The target was a barrier-to-autointegration factor-like protein from the clam Mercenaria mercenaria, or possibly one domain of it: MPSKKVKKFASEPVGNKHVSEVGGIGEKFGKQLEEEDYEYAKDLLIEFMRLGETERRFKRFLGKLLPRANTKHIQDCYESVAGWCDNYPKEKYLLLYPKHESEE

The starting binder was a nanobody of 115 residues: QVQLVESGGGLVQAGGSLRLSCAASGFTVNNYNMYWYRQAPGKEREWVAAILPGSDIAEYADSVKGRFTISRDNAKNTVYLQMNSLKPEDTAVYYCYVRINGEYWGQGTQVTVSA

Structure prediction before any mutation:
Amino acid sequence: MPSKKVKKFASEPVGNKHVSEVGGIGEKFGKQLEEEDYEYAKDLLIEFMRLGETERRFKRFLGKLLPRANTKHIQDCYESVAGWCDNYPKEKYLLLYPKHESEE
Amino acid sequence: QVQLVESGGGLVQAGGSLRLSCAASGFTVNNYNMYWYRQAPGKEREWVAAILPGSDIAEYADSVKGRFTISRDNAKNTVYLQMNSLKPEDTAVYYCYVRINGEYWGQGTQVTVSA
């Protein structure tokens, strides 16, 4: 059964949620991610898209950053991030390519 | 059902050009990020190019920037990869990719660039 944290994250707008609101990411792993410049949940969403939206590349990235995370932590984080992107297909592109260009 | 079929690969000399096609069915290509990936012998599959939905905005890996161009023909529901100034290092199987509640890959098309 997917955790309540995974379901909650994937079903709500991301805004400026802290990275520890992502399923599988608690206080300890959240601090480790902050130290690697992943303070906000949106930073992981952006990274997932920059890695080309594949489970394999994202889980490998997580495993390198969080070597003590078990397979459930990694799976929950992936499901939160991928689930959010699947539920917000247009909004995810705005995170990656915001409409701030002056030539508009 | 979602299907991706690549074509246009072949053998070409260094400095040459090829155009790859990815014919899609089961979805509208203009509604999703469409990607090209490649996998060289003995290496992991790597991202090459992406084209955003509803726009001509594209992104490229540094190794192909300025030489490759991704494009889309919405009437044919097809994505292309124009590859110019090919190098032996570009030798790989090229894959079309889309994420729609899961991962969908084409069968791949072989590109071989001889010195």
């Amino acid at each position: 059964m997917p955790s309540k944290k995974v379901k909650k994250f994937a079903s709500e707008p991301v805004g400026n949620k802290h990275v520890s609101e992502v399923g599988g990411i608690g206080e300890k792993f959240g601090k480790q991610l902050e130290e690697e410049d992943y303070e906000y949940a949106k930073d992981l969403l952006i990274e997932f898209m920059r890695l080309g939206e594949t489970e394999r590349r994202f889980k490998r990235f997580l495993g390198k950053l969080l070597p003590r995370a078990n397979t459930k932590h990694i799976q929950d984080c992936y499901e939160s991030v991928a689930g959010w992107c699947d539920n917000y297909p247009k909004e995810k592109y705005l995170l990656l390519y915001p409409k701030h260009e002056s030539e508009e | 059902q979602v299907q991706l079929v690549e074509s246009g690969g072949g053998l070409v000399q260094a400095g040459g050009s090829l155009r790859l096609s990815c014919a899609a069915s089961g979805f509208t290509v203009n509604n999703y990020n469409m990607y090209w990936y490649r996998q060289a012998p003995g290496k992991e599959r790597e991202w090459v190019a992406a084209i955003l939905p509803g726009s001509d905005i594209a992104e490229y890996a540094d190794s192909v920037k300025g030489r490759f161009t991704i494009s889309r023909d919405n009437a044919k529901n097809t994505v292309y990869l124009q590859m110019n100034s090919l190098k032996p290092e570009d030798t790989a199987v090229y894959y079309c990719y889309v994420r729609i509640n899961g991962e969908y890959w084409g069968q791949g098309t072989q590109v071989t660039v001889s010195a």

The site combined helical surface with target loop residues G52, E53 and T54. The binder's CDR1, CDR3 and framework gathered around that loop, while CDR2 lay against target Y93 and Y97. Nothing here was made or assayed, so all structures and effects on binding are computed predictions. Numbering runs sequentially along each chain and follows no antibody scheme. Each mutant was built on, and compared with, the best design so far, called the reference.

## Mutant 1: R99E

R99E, in CDR3, gave a large predicted loss. The binder's arginine had packed against target F48 and E53, hydrogen-bonded to Y78 and formed a salt bridge with D86. With glutamate, no reliable binding pose emerged. A shorter, negative side chain probably could not replace those interactions in such acidic surroundings.

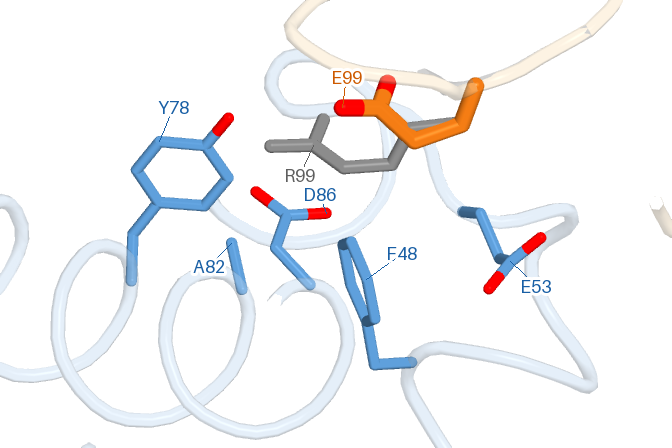
R99E laid onto the reference pose near target F48, E53, Y78 and D86, with the old side chain gray, the new one orange and target residues blue. The close-ups each come from a single predicted structure, whose polar contacts are dashed; the text counts only contacts that most of the models share.

## Mutant 2: L52Y

L52Y, in CDR2, was predicted to be advantageous. Leucine had rested on target Y97, and tyrosine kept that contact while also reaching target L96. The broader aromatic side chain probably covered more of this hydrophobic patch. This mutant became the reference.

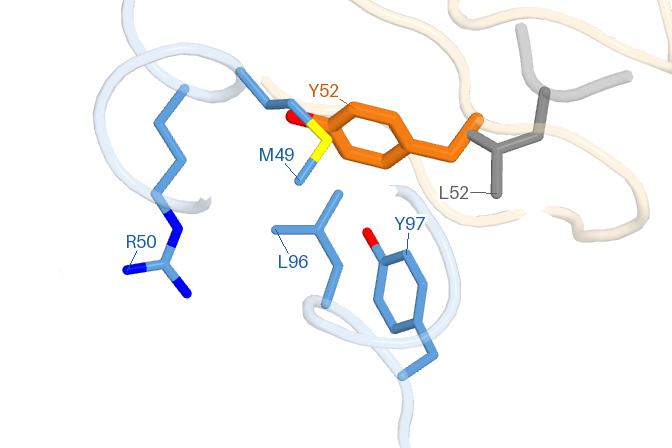
L52Y with target M49, R50, L96 and Y97.

## Mutant 3: P53I/R99Y/N101Y/G102Y

A large predicted loss followed P53I/R99Y/N101Y/G102Y. In the reference, binder P53 in CDR2 lay on target Y93, while in CDR3, R99 bridged to target D86 and both N101 and G102 grazed it. The mutant had no dependable pose. Losing the arginine was a plausible cause, but this comparison could not separate the changes.

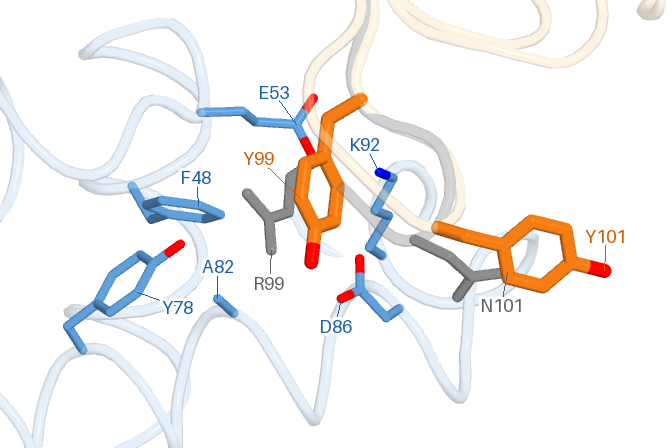
R99Y and N101Y laid onto the reference pose near target F48, E53, Y78, D86 and K92.

## Mutant 4: R99H

R99H was predicted to be severely damaging, and the complex could not be modelled with confidence. Histidine can form hydrogen bonds, but it is shorter than arginine and mostly uncharged at neutral pH. It probably could neither span the distance to target Y78 nor sustain the salt bridge with D86.

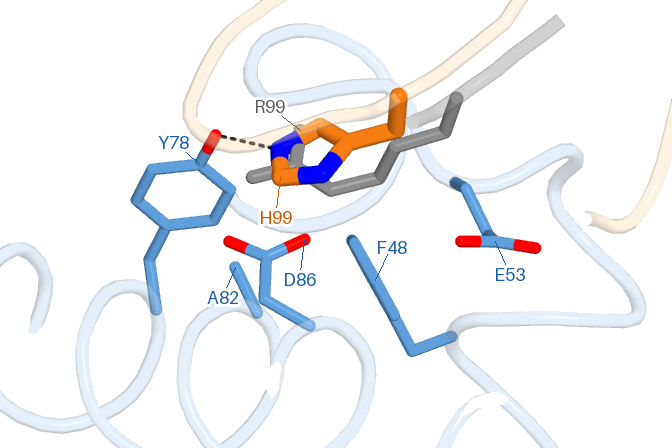
R99H with target F48, E53, Y78, A82 and D86.

## Mutant 5: R99I

With R99I, the predicted loss was large. Isoleucine might have suited target F48, which the arginine had packed against, but it offered no polar group to Y78 or D86. No convincing pose remained, suggesting that hydrophobic contact alone was insufficient here.

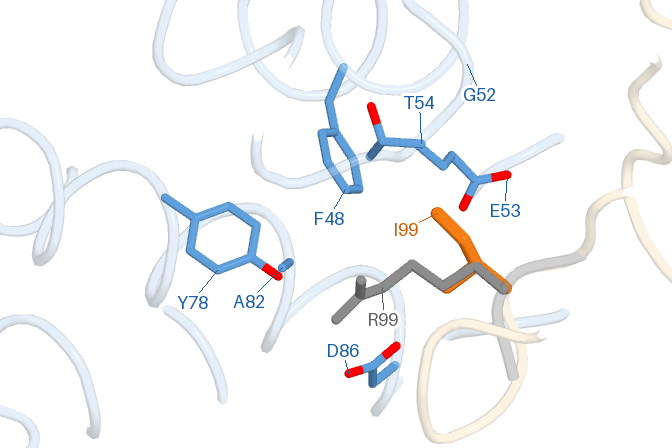
R99I laid onto the reference pose near target F48, E53, Y78 and D86.

## Mutant 6: Y97R

Y97R, in CDR3, brought a large predicted loss. The binder's tyrosine had lain across target E53 and T54 and hydrogen-bonded to the E53 backbone. Arginine gave no trustworthy pose, despite the acidic residue nearby. The position seemed to depend on a rigid ring and a well-placed hydroxyl more than on complementary charge.

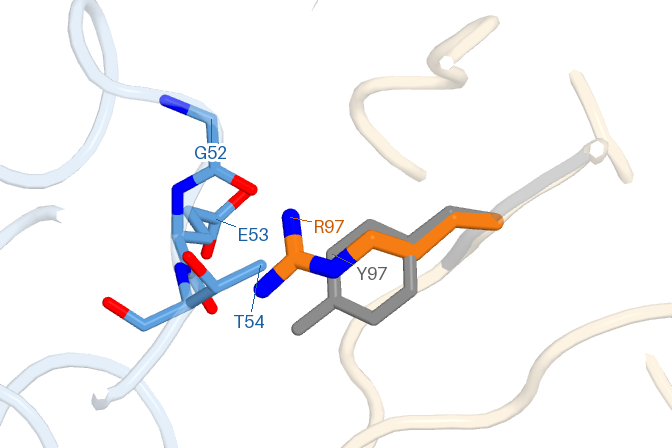
Binder Y97R laid onto the reference pose beside target G52, E53 and T54.

## Mutant 7: Y97G

Removing the same binder side chain with Y97G was predicted to be highly damaging. The binder could no longer be placed reliably. Glycine had nothing with which to cover target E53 and T54 or reach the E53 backbone, and it may also have loosened the base of CDR3.

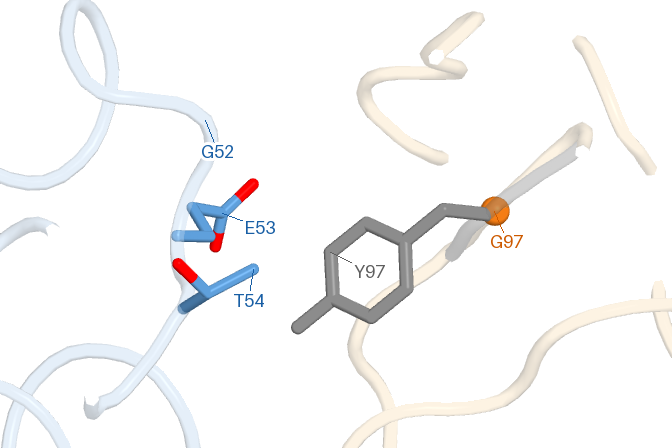
Binder Y97G laid onto the reference pose beside target G52, E53 and T54.

## Mutant 8: P53A

P53A, in CDR2, produced a predicted gain. Alanine sat against target Y93 as proline had, while elsewhere binder Y37 lost its hydrogen bond to the backbone of target L51. These contacts did not explain the improvement, although removing proline's constraint may have let the loop settle more comfortably. The change was carried forward.

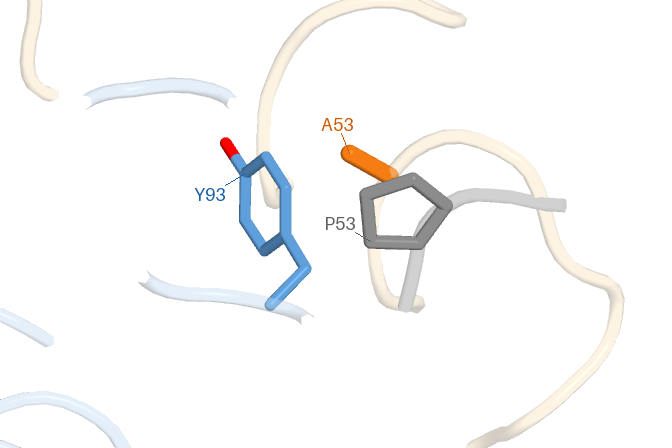
Binder P53A next to target Y93.

## Mutant 9: Y97S

Y97S, in the binder's CDR3, led to a large predicted loss. Serine made no lasting contact with the target, so the tyrosine's packing on target E53 and T54 and its hydrogen bond to the E53 backbone were gone. Binder Y37 also shifted its hydrogen bond from the backbone of target G52 to that of L51. A hydroxyl was apparently of little use without the ring that carried it to the loop.

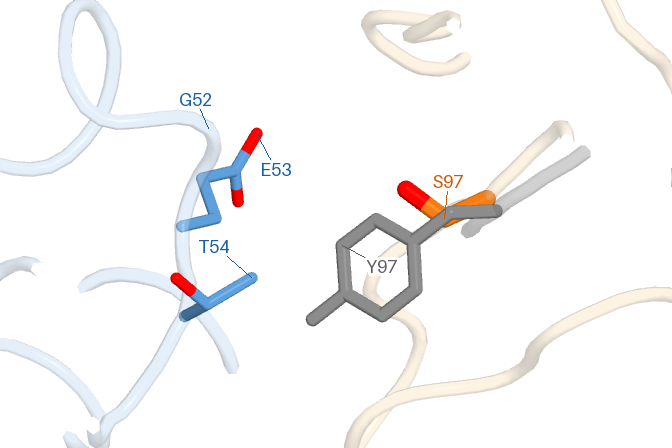
Binder Y97S with target G52, E53 and T54.

## Mutant 10: E103L

E103L, in CDR3, was predicted to be very damaging. Glutamate had packed against target T54 and hydrogen-bonded to the backbone of E55, and with leucine no credible pose was found. Backbone amides exposed at the start of a helix are good partners for a carboxylate, a role that a hydrocarbon side chain presumably could not fill.

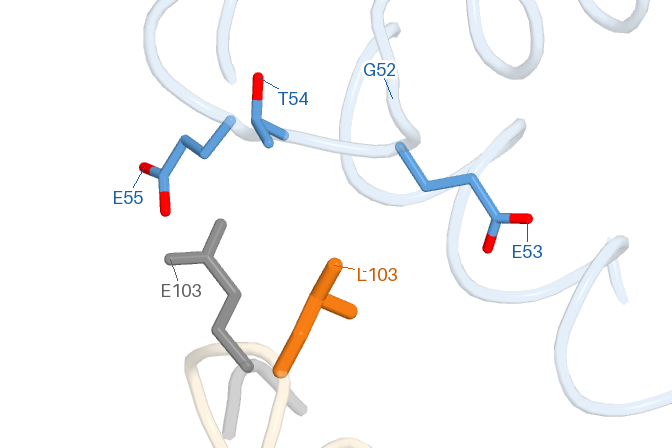
E103L with target G52, E53, T54 and E55.

## Mutant 11: G102L

The CDR3 change G102L resulted in a predicted loss. Glycine had only brushed target D86, and leucine found no stable partner on the target. So small a difference in contact explained little. Glycine may have allowed a backbone turn that leucine adopted less easily.

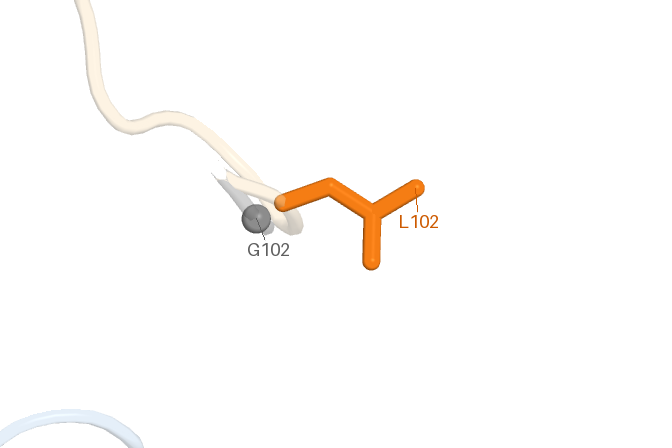
G102L, with no target residue close enough to be drawn.

## Mutant 12: R99Y

On its own, R99Y caused a large predicted loss and left no reliable pose. Tyrosine offered a ring for target F48 and a hydroxyl for Y78, but no positive charge to pair with D86 as arginine had. This change could have been enough to account for mutant 3, whose other changes remained unjudged.

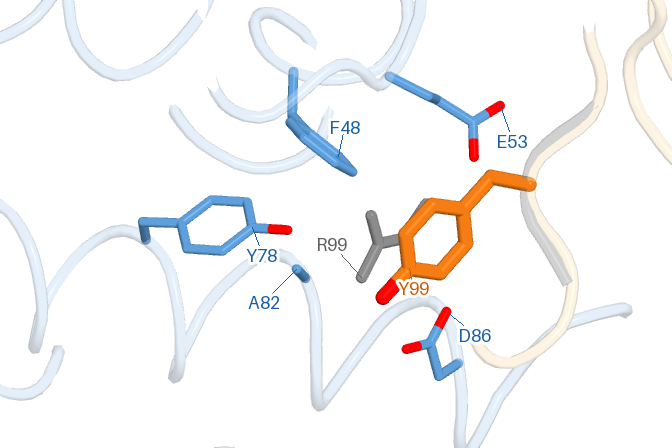
R99Y laid onto the reference pose near target F48, E53, Y78 and D86.

## Mutant 13: Y35K

For Y35K, in CDR1, the outcome was a large predicted loss. Tyrosine had covered target G52 and E53 and hydrogen-bonded to E53 and the backbone of M49. Lysine could in principle have paired with E53, yet the pose became uncertain. A flat ring probably fitted over the target's glycine in a way that a flexible, charged chain could not.

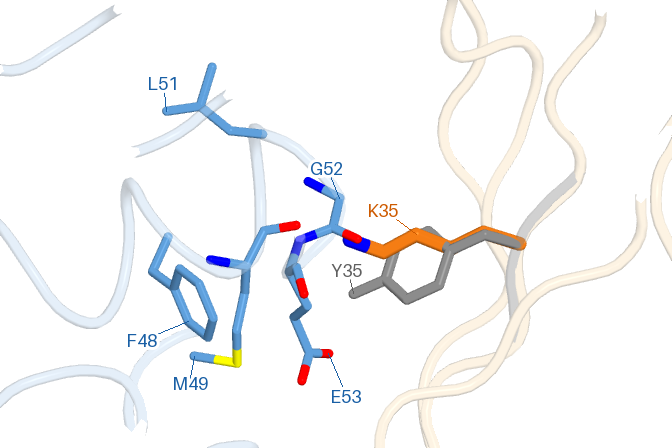
Y35K laid onto the reference pose near target M49, G52 and E53.

## Mutant 14: N101K

N101K, in CDR3, was predicted to be advantageous. Asparagine had by now come to rest against target D86, and lysine did the same. No new salt bridge appeared, so the contacts alone did not account for the gain, though a positive charge near the aspartate may have helped. This mutant became the reference.

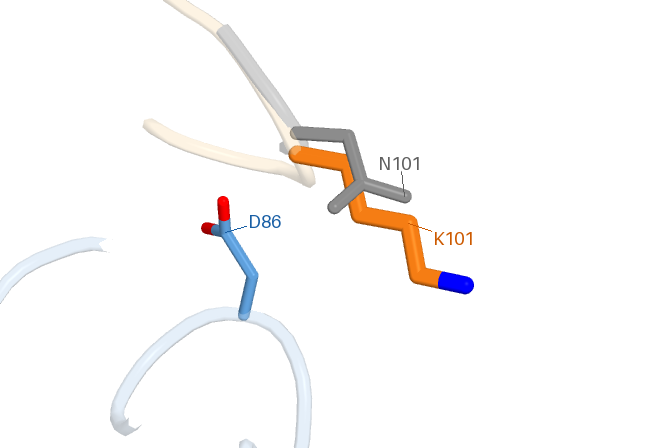
N101K beside target D86.

## Mutant 15: Y32F

Y32F, in CDR1, was predicted to be tolerated, with essentially no gain or loss. The binder's backbone at this position had hydrogen-bonded to target Y93, whereas the phenylalanine only skimmed P89 and Y93. Neither that bond nor the tyrosine hydroxyl appeared essential. The reference stayed as it was.

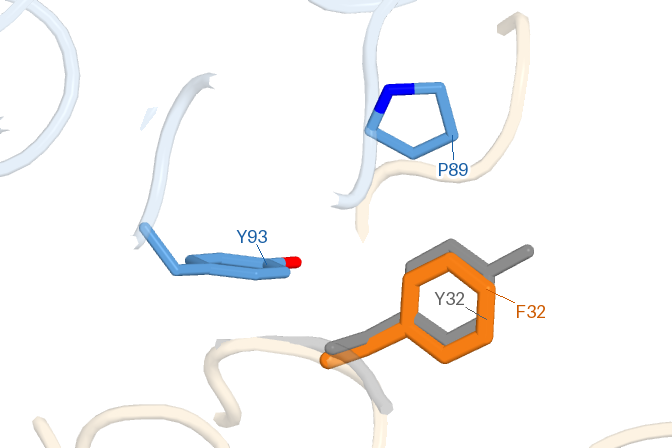
Y32F with target P89 and Y93.

## Mutant 16: E103H

E103H came with a large predicted loss. The glutamate's contacts with target T54 and the E55 backbone gave way to a complex with no well-defined pose. Histidine, although polar, fared as poorly as leucine, which supported the inference that the carboxylate's charge and geometry mattered.

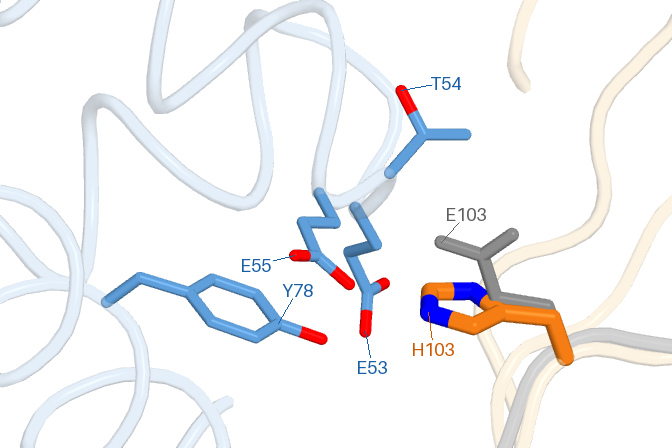
E103H laid onto the reference pose near target E53, T54, E55 and Y78.

## Mutant 17: N31D/Y32F/A53Q/G54M

Together, N31D/Y32F/A53Q/G54M yielded a predicted gain. In CDR1, binder positions 31 and 32 gave up their backbone hydrogen bonds to target Y93, with D31 only grazing target K90 and F32 grazing P89. In CDR2, where alanine had touched only target Y93, Q53 packed against both K92 and Y93 and hydrogen-bonded to the P89 backbone. Binder M54 also lay on Y93, where glycine had made no lasting contact.

The longer CDR2 side chains seemed to take over the hold on this helix, but this comparison could not credit any single change. All were carried into the new reference.

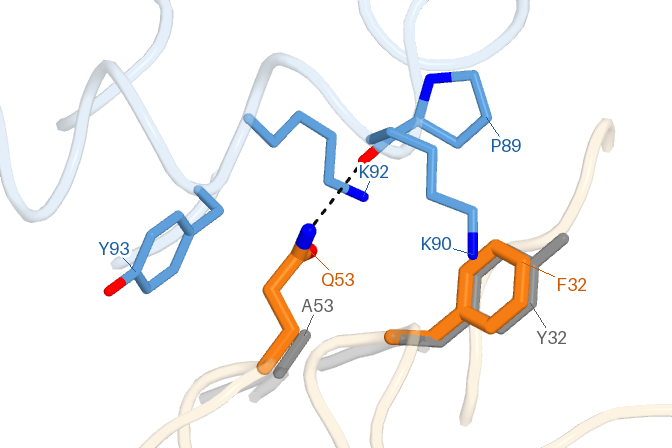
A53Q and Y32F with target P89, K90, K92 and Y93.

## Mutant 18: M54G

Reverting one of those changes with M54G was predicted to be damaging. Methionine had packed against target Y93, which glycine scarcely reached. This isolated a contribution from the binder's methionine in this background, probably because its flexible, nonpolar side chain fitted well against the aromatic ring. M54 was retained.

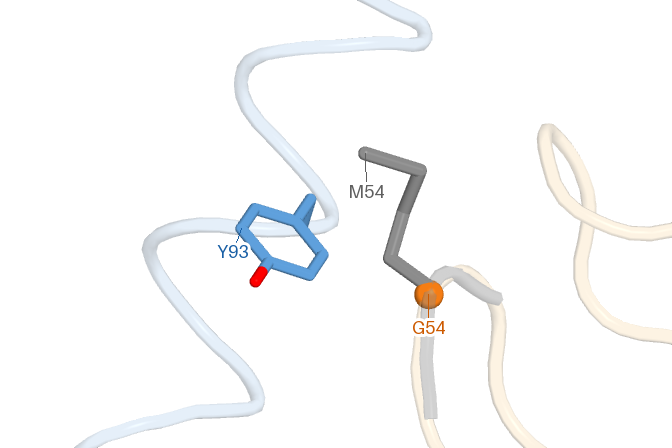
Binder M54G next to target Y93.

## The final design

Mutant 17 was the best design overall, with a confidently modelled interface and a large predicted gain over the start. It carried N31D/Y32F/L52Y/P53Q/G54M/N101K: QVQLVESGGGLVQAGGSLRLSCAASGFTVNDFNMYWYRQAPGKEREWVAAIYQMSDIAEYADSVKGRFTISRDNAKNTVYLQMNSLKPEDTAVYYCYVRIKGEYWGQGTQVTVSA

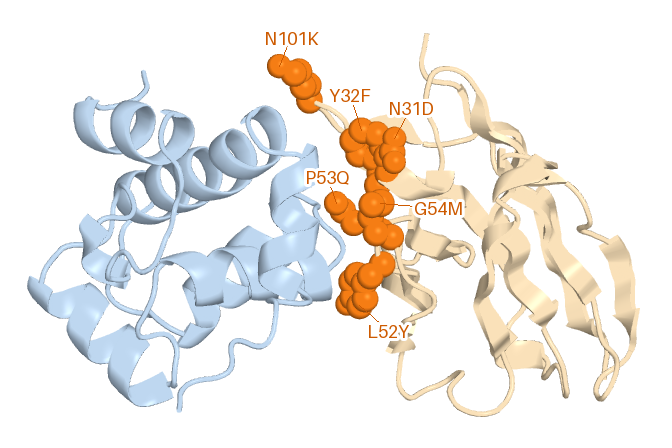
The final complex, with the target pale blue, the binder pale orange and side chains that differ from the start as orange spheres.

## What the target wanted

The predictions favored a precise fit around the target loop from G52 to T54. Binder Y35 and Y97 supplied rings for packing and hydroxyls for hydrogen bonds, while E103 met the target's E55 backbone. Beside them, binder R99 had the length and positive charge to link target F48, Y78 and D86. Every replacement tried at these positions gave a large predicted loss. Framework contacts, including a salt bridge from binder E44 to target R60, extended the interface but were never tested directly.

The room for improvement lay around this core. The predictions favored tyrosine at binder position 52 against target L96 and Y97, methionine at 54 against target Y93, and lysine at 101 near target D86. Glutamine at binder position 53 fitted against the target helix from P89 to Y93, though its own contribution was not isolated.

The changes to avoid, on these predictions, were replacing binder R99 or E103, shrinking binder Y97, putting leucine in place of binder G102, and trading the rings at binder positions 35 and 97 for positive charges merely because target E53 was close.